# Side-chain swaps in a minibinder against DinB

The target was the damage-inducible protein DinB from Alphaproteobacteria.

Target sequence: MSIAVGERILVKGIAMLTLPYRTLMHYKRWATNGLNAVIAENLDRLAADERVLVLRLLDHIQAVDEIFSHNLEARPHGYQAPRSAEIPSFDTLAGKARSTADWYADYADALRPEKVDEVIAFSFANGEPARMTRGEMLLHVAMHAAGHRGQVALLLQKNGIQPYPDRITDFLAAEDAGAQRQVNAEVTP

Starting binder: RNERIREALRDAAEKNGGDVDKLALLFWFYADDNDFDNEKTIEEFAKDLRKVFGDEIAEKLVEAARR

Here is the predicted structure of the unmutated complex.
């Protein structure tokens, strides 16, 4: 289902039409998991009050991601606000983020071009009605998460922790390097 | 209304030695037009405030948010 790593595109026209969304969701997964790995290694270096703020940011990202994933599938969700009532543990948040990022990557890989502009009617967590296309919903979750990852990165930096490099160009470079290593391994059996 | 609450919270934090930037971020999670309409939301905010600022400052901040 996924586009081959490093493939720039002579895949048939359907794959080209959804490529930006597939790239964006794979980037989001990579950035999410990278950030959470840095946090996991450095959790005890966060001041206790700064840790609360980091967890609330991660919880907010996760809540929005789940609200939108459920609405993309027309399934109900239990959120009444874009946050949990009680702050979850980091391990809970990291595990949920990994599963949800995998879901978005799989969703984007399977997304048909004719569905990209399909309008979904739903409600935000506060009950306000919304209408967005599937493509707009994917853009939103990617951009929303990236903004809040930037806030997490600032808090990490304030605690002396090197933030995860969260540029899409870093993601694309890592994908190209991985594809080159795989090709080289296959050539020299 | 959320703008008035935000200003009251900032003033209370400044008077009591609370970090205004941390408060602004924490309030942001609760500052939807509808979120501050009910006591359950205020109680959730108060729990987070206590974890970030300690009980004494959090009580001043909650008082300021209730007006």
């Amino acid at each position: 289902m996924s586009i081959a790593v490093g493939e720039r595109i002579l895949v048939k026209g359907i794959a080209m039409l959804t490529l930006p969304y597939r790239t964006l969701m794979h980037y989001k997964r990579w950035a999410t998991n990278g950030l959470n790995a840095v946090i996991a290694e450095n959790l005890d270096r966060l001041a206790a009050d700064e840790r609360v703020l980091v967890l609330r940011l991660l919880d907010h990202i996760q809540a929005v991601d789940e609200i939108f994933s459920h609405n993309l599938e027309a399934r109900p969700h239990g959120y009444q606000a874009p946050r949990s009532a009680e702050i979850p543990s980091f391990d809970t948040l990291a595990g949920k983020a990994r599963s949800t990022a995998d879901w978005y990557a799989d969703y984007a890989d399977a997304l048909r071009p004719e569905k990209v502009d399909e309008v979904i009617a739903f409600s935000f967590a506060n009950g306000e009605p919304a209408r967005m296309t599937r493509g707009e919903m994917l853009l939103h979750v990617a951009m929303h998460a990236a903004g809040h990852r930037g806030q997490v990165a600032l808090l990490l930096q304030k605690n002396g922790i090197q933030p995860y490099p969260d540029r899409i160009t870093d993601f694309l470079a890592a994908e190209d390097a991985g594809a080159q290593r795989q090709v080289n391994a296959e050539v020299t059996p | 209304r959320n703008e008035r609450i935000r200003e009251a919270l900032r003033d209370a934090a400044e008077k009591n030695g609370g970090d205004v930037d941390k408060l602004a971020l924490l309030f942001w999670f609760y500052a939807d037009d509808n979120d501050f309409d009910n006591e359950k939301t205020i109680e959730e905010f108060a729990k987070d405030l206590r974890k970030v600022f300690g009980d004494e400052i959090a009580e001043k901040l909650v008082e300021a948010a209730r007006r």

All structures and changes in binding described here were computed, not measured.

## Step 1

The swaps D32Q and N34S altered a binder loop, where Asp32 grazed target Asn126 and Asn34 had no lasting contact. Predicted binding was reduced, so the starting design remained the running best. Gln32 hydrogen-bonded to target His60, and binder Asp33 gained a salt bridge to target Arg83, but these gains did not explain the decline.

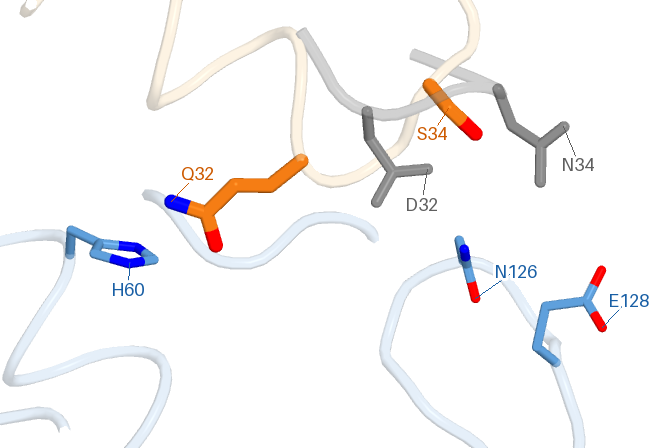
D32Q and N34S near target His60, Asn126 and Glu128, with old side chains gray, new ones orange and target residues blue. In every panel, a dashed line is a polar contact in that particular model; only those that persist from model to model count as bonds in the text.

## Step 2

F29I replaced a helix 2 ring that lay against target Arg56, Leu57 and His60, at a position with a backbone hydrogen bond to Arg83. D33R changed a loop residue with no steady partner. Predicted affinity rose, and both swaps were carried forward.

Ile29 kept the packing without the hydrogen bond. Arg33 rested on target Phe124, made a backbone hydrogen bond to Asn126 and formed a salt bridge with Glu128, while binder Asp32 gained a hydrogen bond to target His60. The long, positive arginine probably anchored the loop, although neither swap was tested alone.

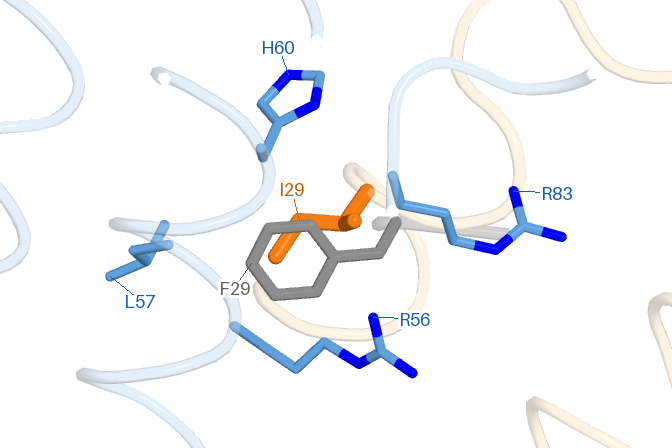
F29I beside target Arg56, Leu57, His60 and Arg83.

## Step 3

I29L and R33D revisited those positions. E44R replaced a helix 3 glutamate paired with target Arg83, and K15E changed helix 1, outside the interface. The variant underperformed the running best in silico.

Leu29 packed much as isoleucine had, but Asp33 kept only the backbone bond to target Asn126, Arg44 lost the salt bridge, and binder Asp32 let go of target His60. The reversed charges were probably poor matches for target Glu128 and Arg83.

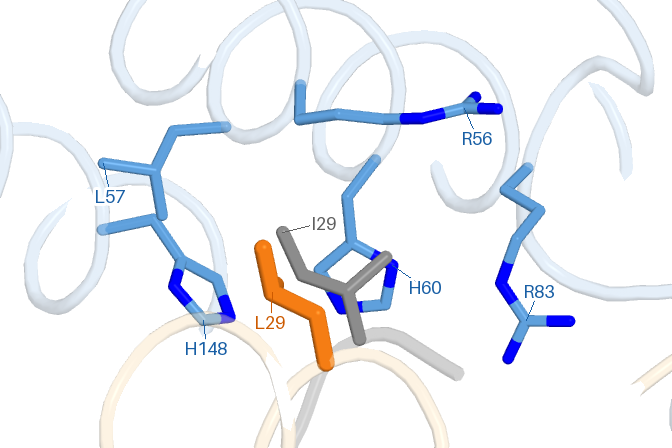
I29L among target Arg56, Leu57, His60 and Arg83.

## Step 4

K22I, E44Q and K47E replaced binder residues that formed salt bridges: Lys22 with target Asp49 and Glu50, Glu44 with target Arg83, and Lys47 with target Glu86. W28Y changed a ring that brushed target Gln151. Predicted affinity fell sharply, and no reliable bound structure emerged. Lost charge complementarity was a plausible cause.

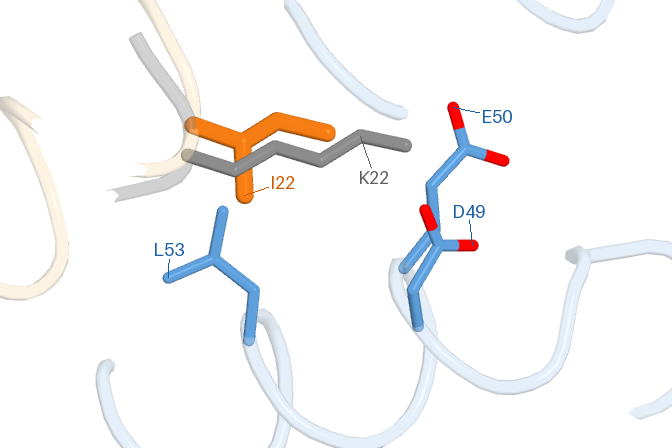
K22I near target Asp49, Glu50 and Leu53.

## Step 5

L25I reshaped a helix 2 residue touching target Leu53, Gln151 and Leu155, and N34Q lengthened a loop residue that skimmed target Ala81, Arg83 and Asn126. R1S and K60A changed positions outside the interface. Predicted binding was improved, and all four swaps entered the running best.

Ile25 exchanged target Gln151 for Leu57, and Gln34 settled against target Ala81 and Pro82. A more hydrophobic setting for Ile25 and the longer reach of Gln34 may both have helped.

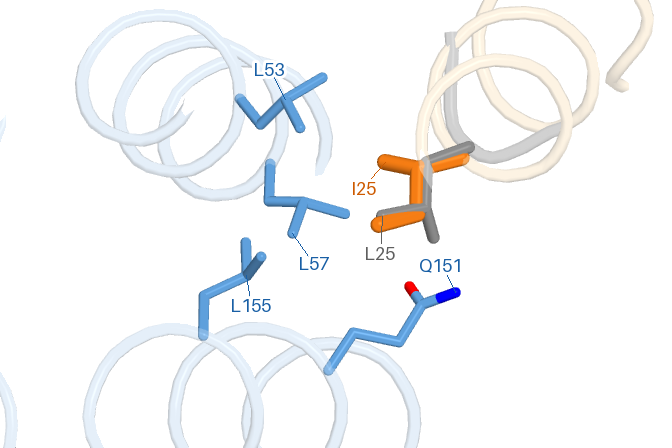
L25I among target Leu53, Leu57, Gln151 and Leu155.

## Step 6

L26Q and K51Q changed residues resting on target Leu53 and Val52, respectively. D48N neutralized the partner of target Arg56, and I29F restored the ring beside target Leu57 and His60. Predicted binding was greatly reduced, and the binder could not be placed with confidence. A polar amide facing leucine and a missing salt bridge were likely liabilities.

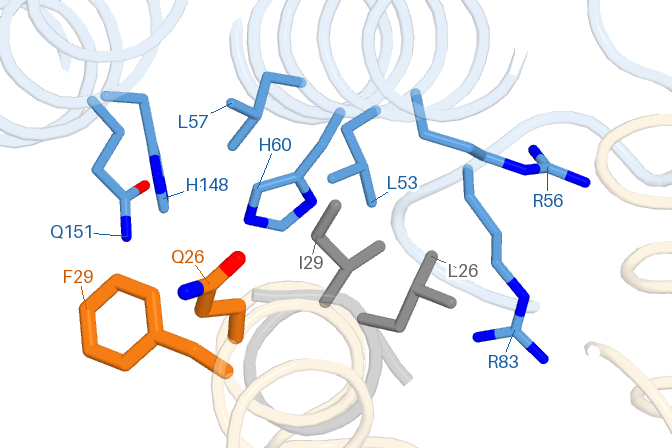
I29F and L26Q, overlaid on the earlier pose, near target Leu53, Arg56, Leu57 and His60.

## Step 7

Y30F removed the hydroxyl from a helix 2 tyrosine that hydrogen-bonded to target Arg56 and leaned on Arg83. R33F replaced the arginine spanning target Phe124, Asn126 and Glu128. The pair was predicted to diminish binding. Phe30 still touched target Arg83 and Phe33 target Phe124, but their polar bonds were gone, suggesting that packing alone was a poor substitute.

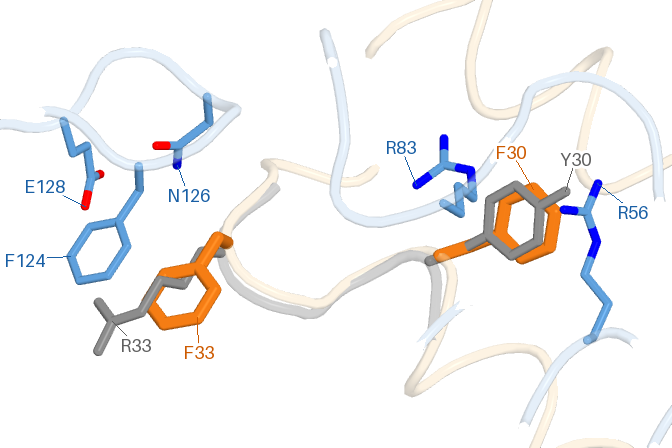
R33F and Y30F with target Arg56, Arg83, Phe124 and Glu128.

## Step 8

Y30W enlarged the residue hydrogen-bonded to target Arg56, and V52H replaced a helix 3 valine nestled against the target's own Val52 and Leu53. Predicted affinity dropped steeply.

Trp30 kept target Arg83, adding a backbone hydrogen bond, but lost Arg56. Binder His52 exchanged target Leu53 for Ile87. Elsewhere, binder Ile25 left target Leu155 and binder Glu44 lost its salt bridge, suggesting that the bulkier side chains had shifted the binder.

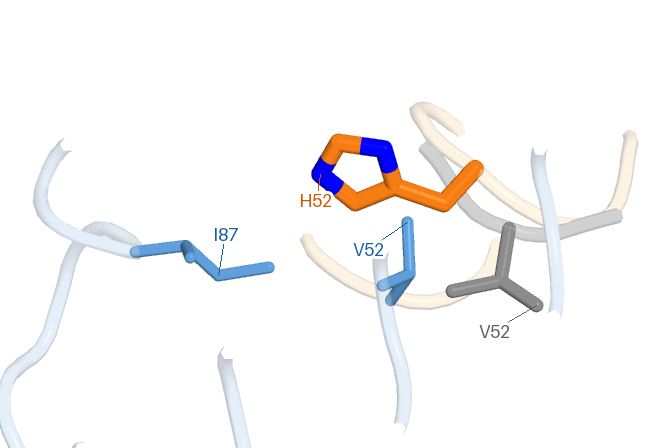
V52H near target Val52 and Ile87, with the old binder overlaid on the new pose.

## Step 9

I29T put a smaller, polar residue where isoleucine touched target Arg56, Leu57, His60 and Arg83. Q34E added a charge beside target Ala81 and Pro82. Predicted binding was reduced. Thr29 retained only target Leu57 and His60, Glu34 traded its packing for a salt bridge to target Arg83, and binder Ile25 lost target Leu53. The new ion pair apparently could not offset the lost packing.

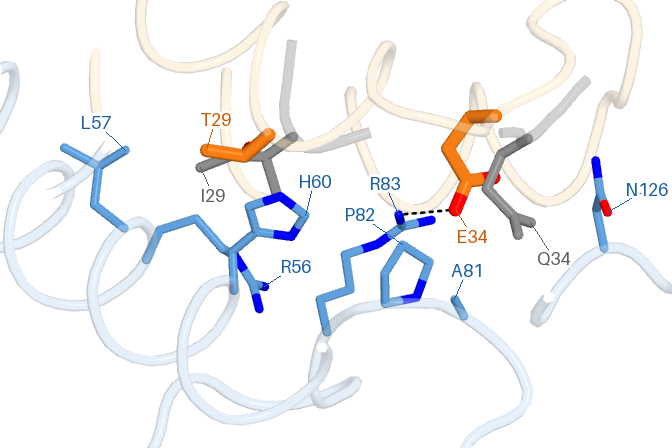
I29T and Q34E near target Leu57, His60, Ala81, Pro82 and Arg83.

## Step 10

I25L and I29K changed the isoleucines on target Leu57, R33Y replaced the partner of target Glu128, and K51W enlarged a residue on target Val52. In silico, this variant underperformed by a wide margin and gave no dependable complex. Burying the charge of Lys29 may have been costly, though the other swaps could also have contributed.

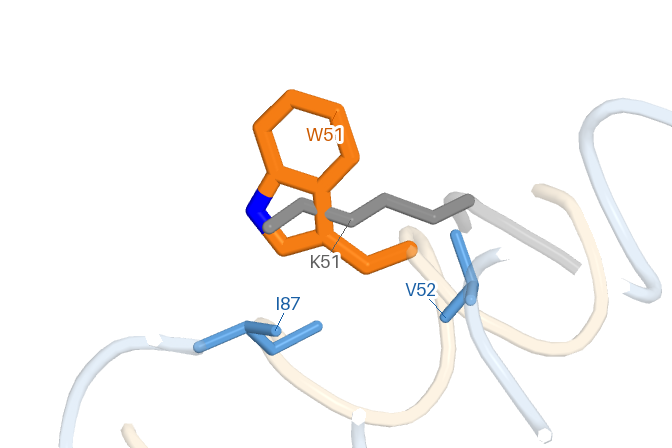
K51W, overlaid on the earlier pose, beside target Val52 and Ile87.

## Step 11

Y30E, R33G and K47V replaced the partners of target Arg56, Glu128 and Glu86, respectively, while V52K put a charge against target Val52 and Leu53. A large fall in predicted affinity followed, and the binding mode was uncertain. The swaps probably disrupted polar pairing and hydrophobic packing together.

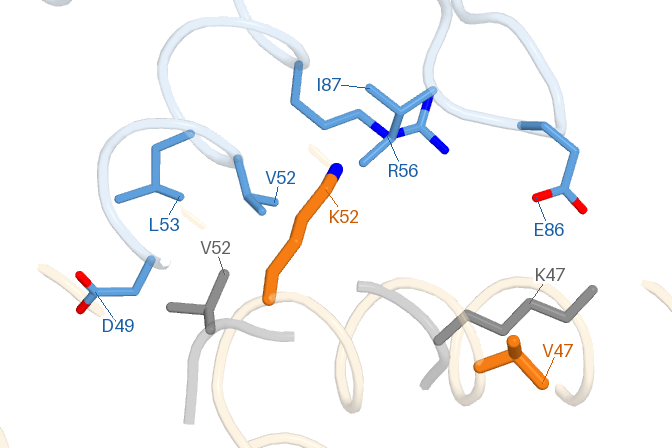
V52K and K47V, overlaid on the earlier pose, near target Val52, Leu53 and Glu86.

## Step 12

I29Q placed an amide where isoleucine met target Leu57 and its neighbors, and T41E changed a helix 3 residue that grazed target Arg83. Together they were predicted to diminish binding severely. No trustworthy structure was available to show why, but the result fitted a preference for a nonpolar residue at binder position 29.

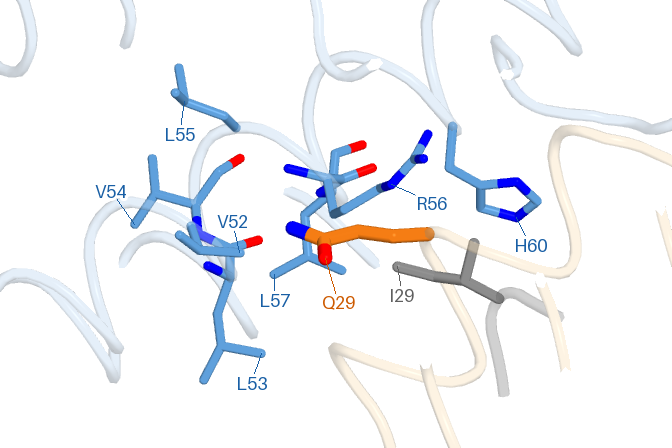
I29Q, overlaid on the earlier pose, near target Leu53, Arg56, Leu57 and His60.

## Step 13

D32R reversed the charge of the residue hydrogen-bonded to target His60, and E44D shortened the partner of target Arg83. K51A and V52I altered residues touching target Val52. Predicted binding was much reduced, with no convincing placement of the binder. Mismatched charge or reach could have been responsible.

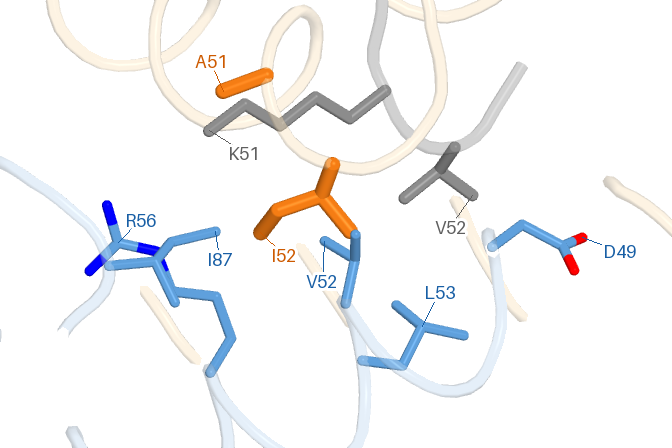
V52I and K51A, overlaid on the earlier pose, near target Asp49, Val52 and Leu53.

## Step 14

I25L and D32E made conservative changes against the target's leucine patch and His60, respectively. E44T removed the charge facing target Arg83, and K51L replaced the lysine on target Val52. Predicted affinity fell far below that of the running best, and the complex was left undefined. As in the other swaps of binder Glu44, weaker pairing with target Arg83 may have played a part.

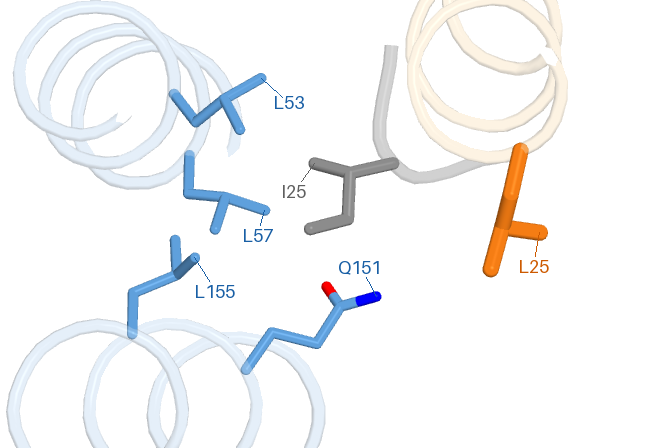
I25L, overlaid on the earlier pose, among target Leu53, Leu57, Gln151 and Leu155.

## Step 15

L26G and V52A trimmed residues on target Leu53, D48S removed the acid paired with target Arg56, and Q34D shortened the residue beside target Ala81 and Pro82. The variant underperformed heavily in silico, without a credible bound arrangement. The smaller side chains probably left gaps, and glycine may have loosened helix 2.

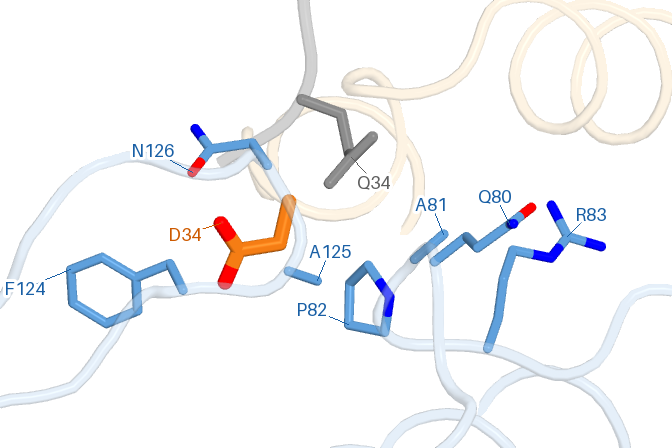
Q34D near target Ala81, Pro82, Arg83 and Asn126.

## Step 16

I29T and R33F again replaced the isoleucine on target Leu57 and the arginine paired with target Glu128. Predicted binding was strongly reduced. Thr29 kept target Arg56, Leu57 and His60 but lost Arg83. Phe33 lay against target Phe124 and His140 and shared a backbone hydrogen bond with Asn126, but the salt bridge was gone. Binder Asp32 and Gln34 also lost target Pro82 and Ala81, respectively, suggesting a less well seated loop.

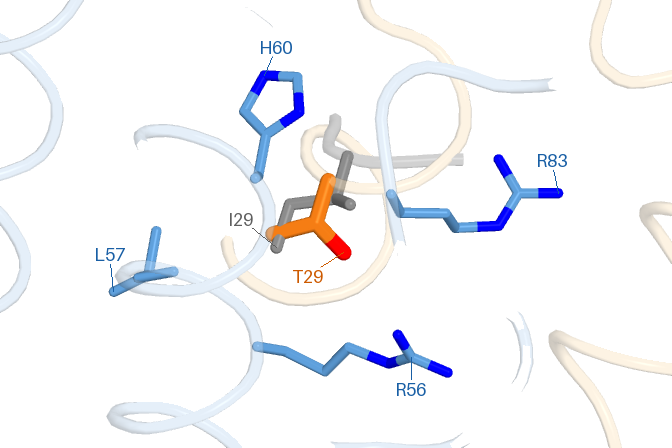
I29T beside target Arg56, Leu57, His60 and Arg83.

## Step 17

W28G removed a helix 2 ring that rested on target His148, and I5K changed a helix 1 residue outside the interface. The pair was predicted to boost binding, and both swaps were kept. Neither new residue made a lasting contact with the target, so the contacts did not explain the gain.

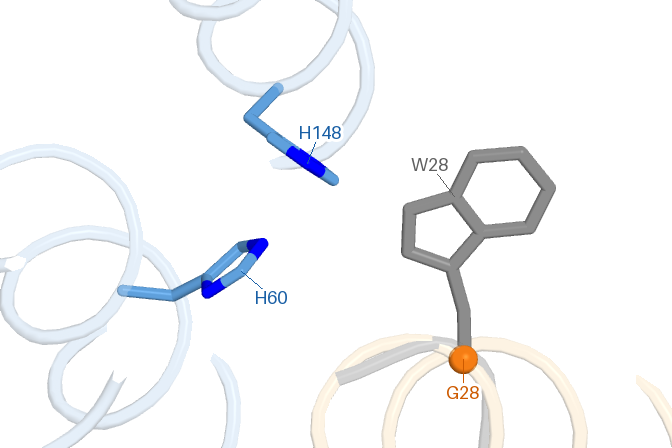
W28G near target His60 and His148.

## The final design

The best design overall carried R1S, I5K, L25I, W28G, F29I, D33R, N34Q and K60A. It far outperformed the start in silico, and its interface was modelled with confidence.

Final binder: SNERKREALRDAAEKNGGDVDKLAILFGIYADRQDFDNEKTIEEFAKDLRKVFGDEIAEALVEAARR

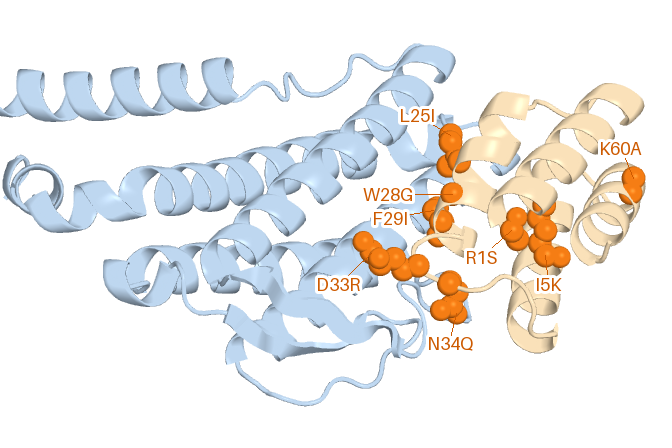
The final complex, with the target pale blue, the binder pale orange and side chains that differ from the start as orange spheres.

## What DinB wants from a binder

Because swaps always came in groups, the preferences at single positions were inferred. The predictions favored aliphatic binder residues, Ile25, Leu26, Ile29 and Val52, against the patch formed by target Val52, Leu53, Leu57 and Leu155.

Around this core they favored complementary charges: binder Lys22 for target Asp49 and Glu50, Arg33 for target Glu128, Glu44 for target Arg83, Lys47 for target Glu86, and Asp48 for target Arg56. Binder Tyr30 and Asp32 supplied hydrogen bonds to target Arg56 and His60, while position 28 did not need a large ring.

The predictions disfavored variants that put polar or very small residues in the core, added bulk at binder positions 30 and 52, or neutralized or reversed the paired charges.